User: What surface does this binder cover on the YdhG-like domain-containing protein from Lactobacillales?

Target: MNTFTEFISAIEDPKHRARVEEVLTWVSETFPQLKTRIAWNQPMFTDHGTFIVGFSISKKHMAFTPEEAGISHFEDDLKAAKIDHTKGIVRMPWDQPFNYELLKQMIEFNIQDKAKIDKFWRPVKRT

Starting binder: MMEKLKKLVKELKKNPNDIKIMRKILKQMHKIMKSGKYTEEDQKEDNKIYQIVKERLFKLGLDDILDELWDN

Predicted starting complex, target first:
């Protein structure tokens, strides 16, 4: 699997496939500076070589990760909106409207927060 | 790190539905991913392994376990 088109085409449920295509297209159009890649069979968006957001699916949800720092920054908002999440991913159930405003805010945060990071991931160490 | 992953895949082939082995594979893939120490060939191998685990977990109705790639 090498492209977003291949990832989308492999989704069996036509409603899930349409939602994923809509969301990934929306990211590309809203943030045209981001570059795309597939890693670990998951669509990812990058900026100047650093990871911004990645997507995955399951039977019950579409998920995205802005790294742990992206989730912790929005923790209060996630809790207030009762958005299902872990420390590493946000879960968007297929049977609910997709929260584009949250996705937009997390991408914007990562673009700004990682502007001077030259590695793919944020440094994980804390001193 | 890829050697341990390949060993786990061999164990999975002997026990194709062993959830414990599949969780170990996802945990090891998380470590490889976060290390930043992987080649393009390593990433291609990881993609194939992930697809095997994904297909099996979906078939078993345990596809939420795939989220552990990110939740170490």
């Amino acid at each position: 699997m090498n492209t977003f088109t291949e990832f989308i085409s492999a989704i069996e449920d036509p409603k899930h496939r349409a939602r994923v295509e809509e969301v990934l297209t929306w990211v590309s159009e809203t943030f045209p500076q981001l570059k795309t890649r597939i890693a670990w069979n998951q669509p990812m968006f990058t900026d100047h070589g650093t990871f911004i957001v990645g997507f995955s699916i399951s039977k019950k949800h579409m998920a995205f990760t802005p790294e742990e720092a992206g989730i912790s920054h929005f923790e209060d908002d996630l809790k207030a909106a009762k958005i299902d999440h872990t420390k590493g991913i946000v879960r968007m159930p297929w049977d609910q409207p997709f929260n584009y405003e949250l996705l937009k805010q997390m991408i914007e945060f990562n673009i700004q927060d990682k502007a001077k990071i030259d590695k793919f991931w944020r440094p994980v160490k804390r001193t | 790190m890829m050697e341990k992953l390949k060993k786990l895949v061999k164990e999975l082939k002997k026990n194709p539905n062993d959830i414990k082995i599949m969780r170990k594979i996802l945990k090891q893939m998380h470590k490889i991913m976060k290390s930043g120490k992987y080649t393009e060939e390593d990433q291609k191998e990881d993609n194939k392994i992930y697809q095997i685990v994904k297909e099996r977990l979906f078939k078993l109705g345990l596809d939420d376990i795939l989220d552990e790639l990110w939740d170490n």

Advisor: The helical, 72-residue minibinder lies across several target strands and their loops, including W40 to M44, S56 to H61, T86 to R91, and W121. All structures and effects here are computed, with no experimental confirmation.

User: What does E40→P do in the binder's third helix?

Advisor: It is predicted to be harmless, and the working design stays unchanged. Neither glutamate nor proline makes lasting contact with the target.

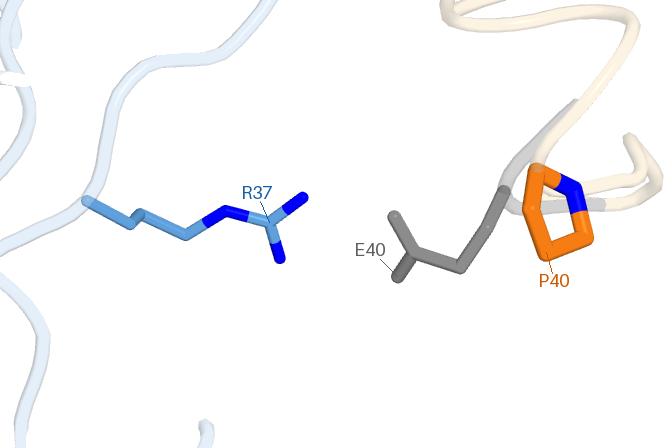
E40→P near target R37, with the old side chain gray, the new one orange and target residues blue. These views use one predicted model apiece and draw its polar contacts as dashes; the text goes by what most predictions agree on, which may be fewer bonds.

User: And N47→W, in the same helix?

Advisor: This variant ranks worse and is dropped. Asparagine hydrogen-bonds to the backbone of target W40 and N41, whereas tryptophan only rests against N41. Binder W70 also loses contact with target W121 and its bond to Q42, so the bulky ring may disturb the wider fit.

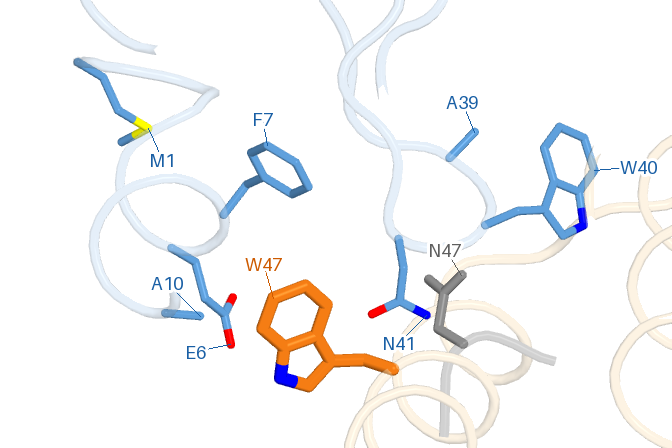
N47→W with target A39, W40 and N41.

User: How about D71→N, in the binder's tail?

Advisor: The predicted effect is neutral, so aspartate stays. Asparagine keeps the hydrogen bond to target T86 but loses the one to the G88 backbone, suggesting that neither that bond nor the charge is essential.

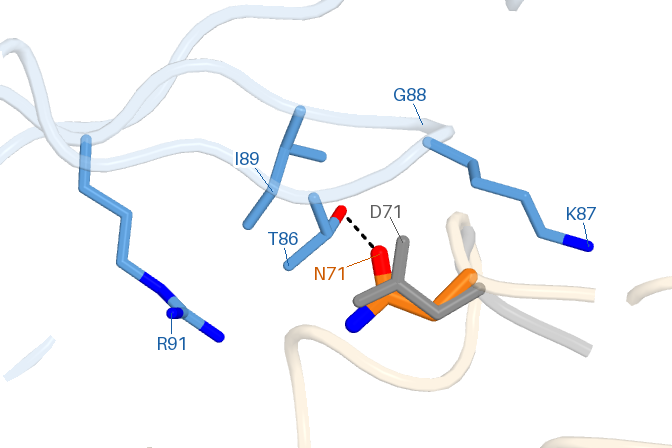
D71→N with target T86, G88 and R91.

User: What if E40→P/Q51→E are combined?

Advisor: The ranking hardly moves, and neither is kept. Binder position 40 still has no stable contact. Glutamate preserves glutamine's hydrogen bond to target N41 and leans against it, while binder Y50 stops doing so, perhaps an even trade.

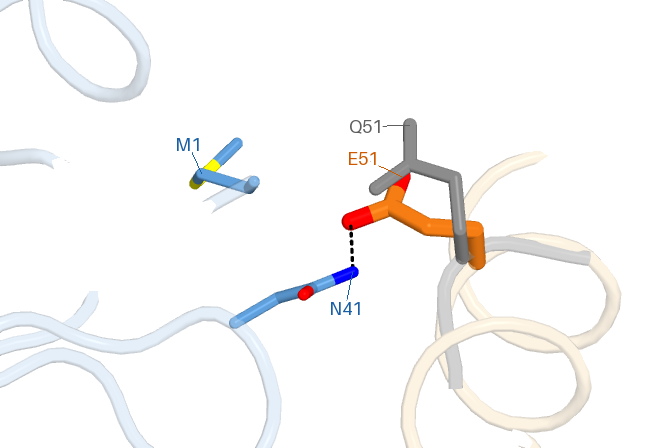
Q51→E with target M1 and N41.

User: What happens with G61→E, in a binder loop?

Advisor: The modelled interaction is about as strong, so glycine remains. Glutamate turns a glancing contact with target K59 into a salt bridge, but water may compete with such a pairing and cancel its benefit.

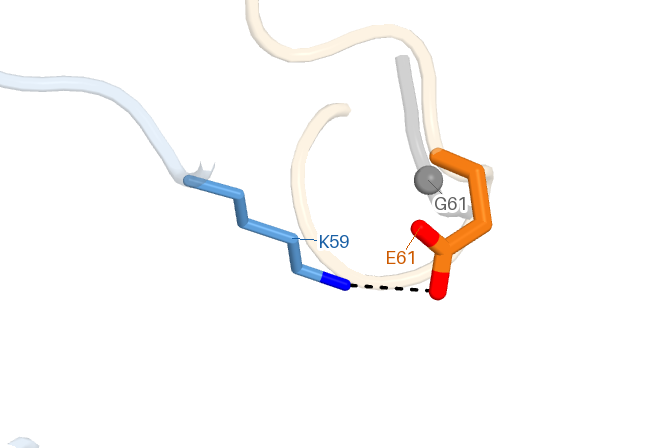
G61→E with target K59.

User: And F58→M, in the third helix?

Advisor: It ranks about level and is not adopted. Phenylalanine lies against target S58 and K59, with a backbone hydrogen bond to K59, while methionine holds no regular contact. Those contacts seem dispensable at this stage.

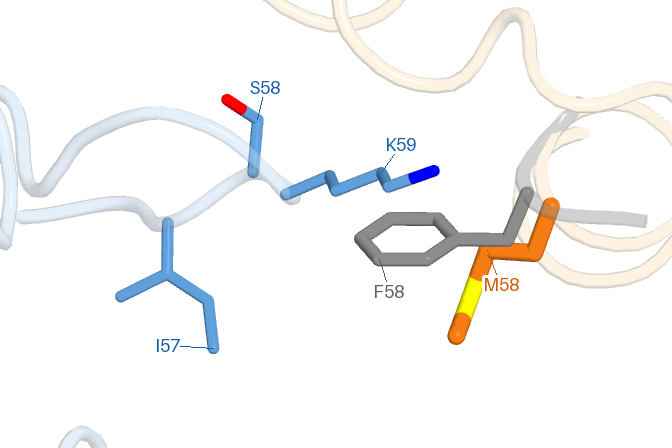
F58→M with target I57, S58 and K59.

User: What about D63→S, in the fourth helix?

Advisor: The predicted effect is positive, and this becomes the working design. Serine still touches target S58 and bonds to the K59 backbone, though it no longer packs against K59. Binder F58 loses its bond to K59, while binder W70 reaches target F51. A smaller, neutral residue may let the helix settle better.

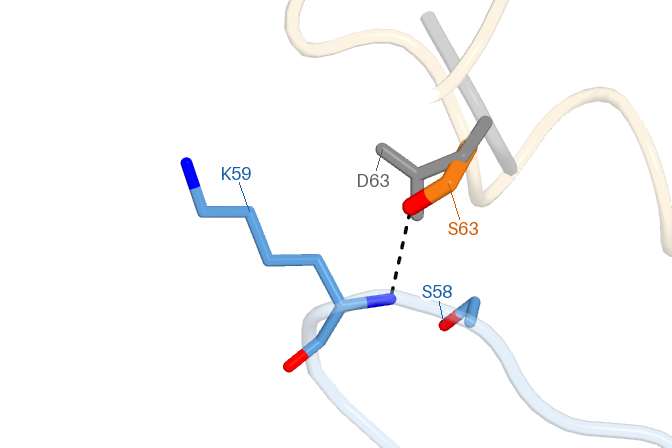
D63→S with target S58 and K59.

User: How does F58→Y/D67→L compare?

Advisor: It outperforms the working design in silico, and both replacements carry forward. Tyrosine covers target S58 and K59 as phenylalanine does. Leucine gives up aspartate's hydrogen bond to target H61 and salt bridge with R91, and nestles among S56, S58, A63, I89 and R91.

Binder D64 now bonds to target H61, and binder W70 to target S56, while binder D46 and N47 lose hydrogen bonds at target W40 and N41. Burying a nonpolar side chain on the strands plausibly helps, but neither replacement is tested alone.

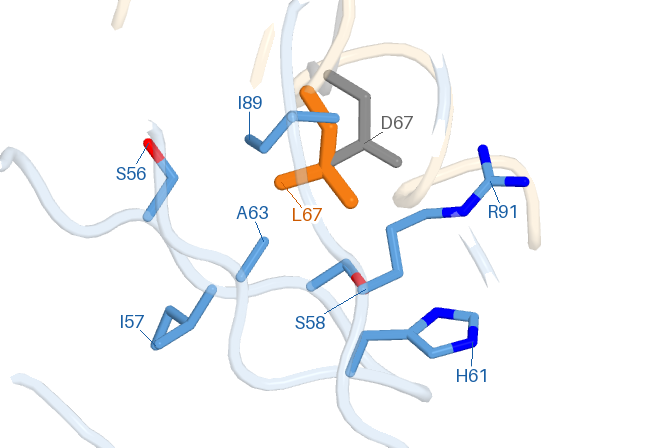
D67→L with target S56, S58, H61, A63, I89 and R91.

User: What does I19→P do in the second helix?

Advisor: It is predicted to be helpful and joins the working design. Neither residue has a lasting hold on the target, so the contacts do not explain the gain.

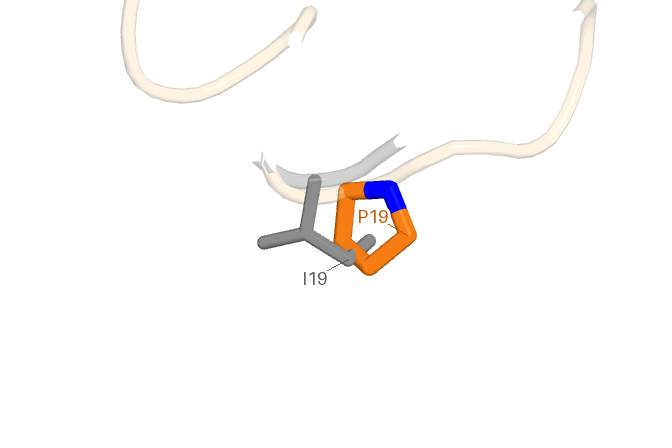
I19→P, with no target residue close enough to be drawn.

User: And M33→W/Y58→D?

Advisor: The modelled interaction gets much weaker, so both are discarded. In the second helix, tryptophan keeps methionine's contacts with target W40 and W121 and adds M44. Aspartate loses tyrosine's contact with target S58, though it touches and bonds to K59. Crowding at binder position 33 or the charge at 58 could be responsible.

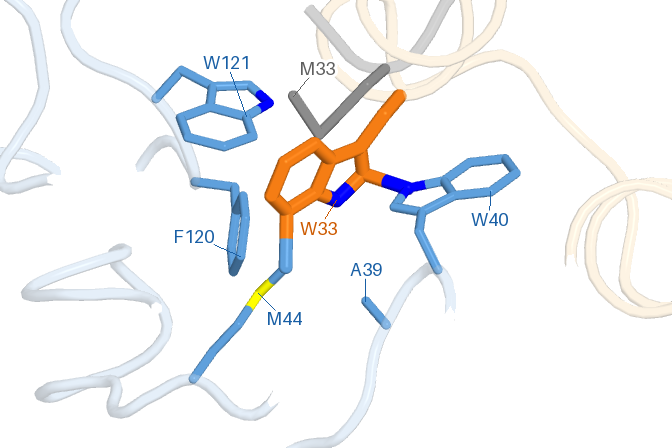
M33→W with target W40, M44 and W121.

User: What about K34→F/D64→T?

Advisor: This variant ranks far worse and is set aside. In the working design, K34 forms a salt bridge with target E67 and rests on W121, while binder D64 hydrogen-bonds to target S58 and H61. The variant has no reliable placement, so its contacts are unknown, and losing those polar links is only a possible cause.

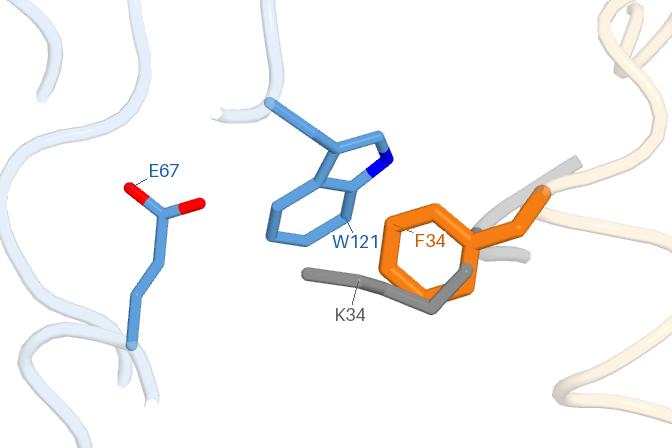
K34→F with target E67 and W121, the variant overlaid on the earlier design's pose.

User: How does D46→R/L66→V fare?

Advisor: The predicted effect is strongly negative, and neither is retained. Binder D46 sits against target W40, and binder L66 only grazes target I57. The variant's position on the target is uncertain. Arginine might crowd W40, or valine, a poorer helix former, might unsettle the fourth helix.

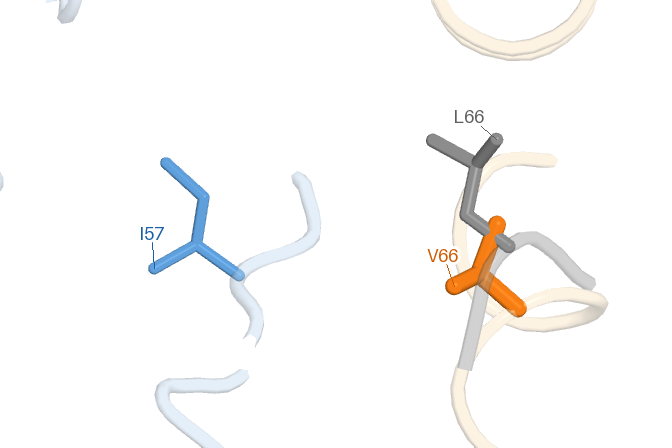
L66→V with target I57, the variant overlaid on the earlier design's pose.

User: And M33→F/L69→Y?

Advisor: It underperforms badly in silico, leaving the working design unchanged. Phenylalanine adds contacts with target A39 and M44 but loses methionine's backbone bond to W121. Tyrosine hydrogen-bonds to target Q42, where leucine simply packs. Despite new contacts around target W40 and N41, binder K34 loses its salt bridge and binder W70 leaves target M44 and F51. Either ring might be shifting the binder.

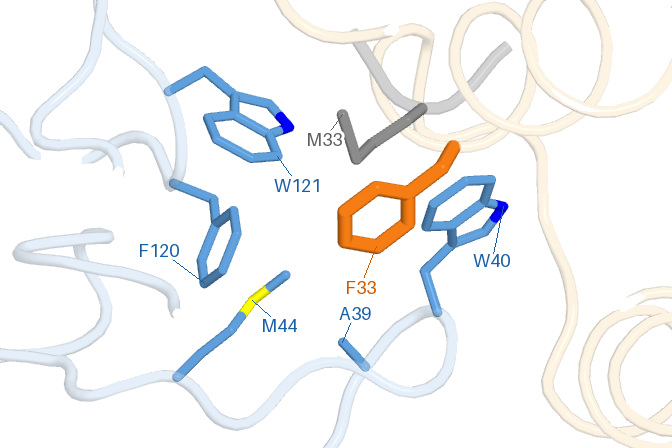
M33→F with target A39, W40, M44 and W121.

User: What does Q51→L/Y58→M give?

Advisor: The pair is predicted to be very harmful and is not kept. Leucine rests on target N41, which glutamine by now only brushes, and methionine loses tyrosine's contacts with target S58 and K59. Methionine is tolerated there in the starting design, so either leucine is costly or the ring matters more in this background.

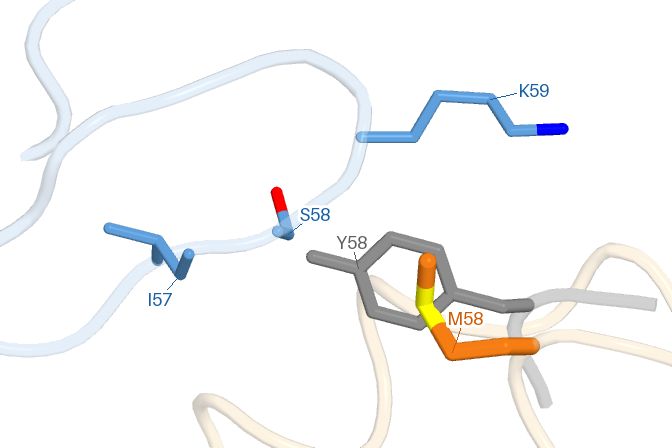
Y58→M with target I57, S58 and K59.

User: What about Q43→E/D46→A, in the third helix?

Advisor: The modelled interaction gets stronger, and both enter the working design. Glutamate keeps glutamine's hydrogen bond to the backbone of target W40 and now packs against that residue, while alanine retains aspartate's contact with it. Binder M29 also reaches W40, and binder Y38 bonds to it. The pair seems to enclose the ring more snugly, though their separate shares are unknown.

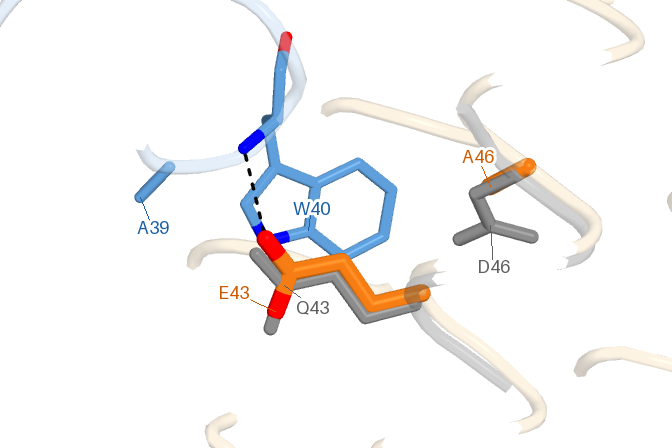
Q43→E/D46→A with target A39 and W40.

User: And K34→Y?

Advisor: The predicted effect is negligible, so lysine stays. Tyrosine still lies on target W121 but gives up the salt bridge with E67, while binder W70 adds packing against target S56. That bridge looks optional, so its loss alone probably does not explain K34→F/D64→T.

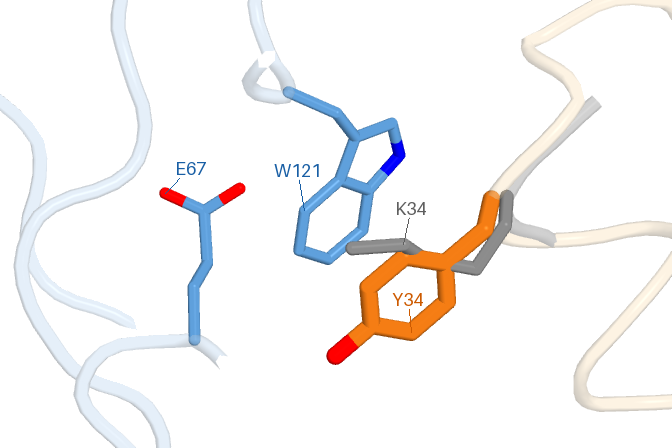
K34→Y with target E67 and W121.

User: What happens with N47→L?

Advisor: It ranks far worse and is dropped. Leucine still touches target W40 and N41, but the backbone hydrogen bond to N41 disappears, as does binder Y50's bond to target Q42. Together with N47→W, this suggests the spot suits a small polar residue.

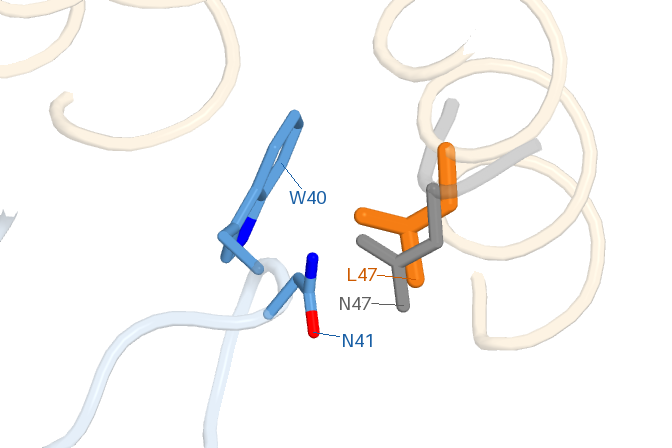
N47→L with target W40 and N41.

User: Which design is best overall?

Advisor: The one carrying I19→P/Q43→E/D46→A/F58→Y/D63→S/D67→L, which ranks far better than the start and has a confidently predicted interface.

Its sequence: MMEKLKKLVKELKKNPNDPKIMRKILKQMHKIMKSGKYTEEDEKEANKIYQIVKERLYKLGLSDILLELWDN

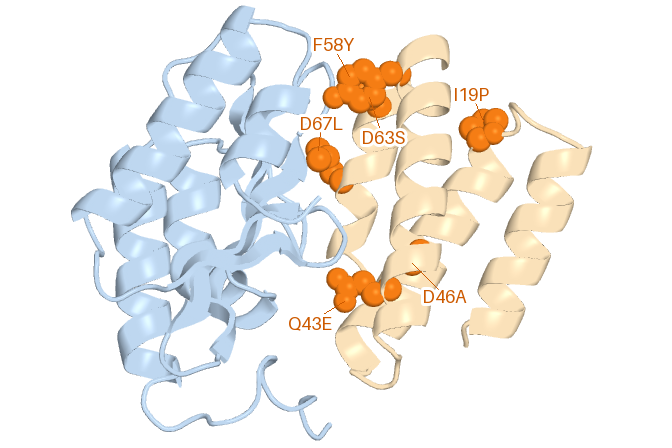
The final complex, with the target pale blue, the binder pale orange and side chains that differ from the start as orange spheres.

User: So what does this target want from a binder?

Advisor: The predictions favor an interface built around two tryptophans. Target W40 is surrounded by binder M29, I32, M33, Y38, E43, A46 and N47, with a small residue fitting at 46 and asparagine preferred at 47, beside target N41. Binder W70, never itself replaced, lies on target Q42, M44, F51, G54, T65 and I89.

Nearby, the favored arrangement has nonpolar binder L67 on the strands, with binder Y58, small neutral S63 and hydrogen-bonding D64 along the target's S58 to H61 stretch. Salt bridges to target K59 or E67 appear optional, and proline at binder position 19 helps without a visible contact.

The clearest thing to avoid is a larger, hydrophobic residue at binder position 47. Aromatic rings at 33, arginine at 46, threonine at 64 and the other replacements paired with them also warrant caution, although those losses cannot be assigned to a single residue.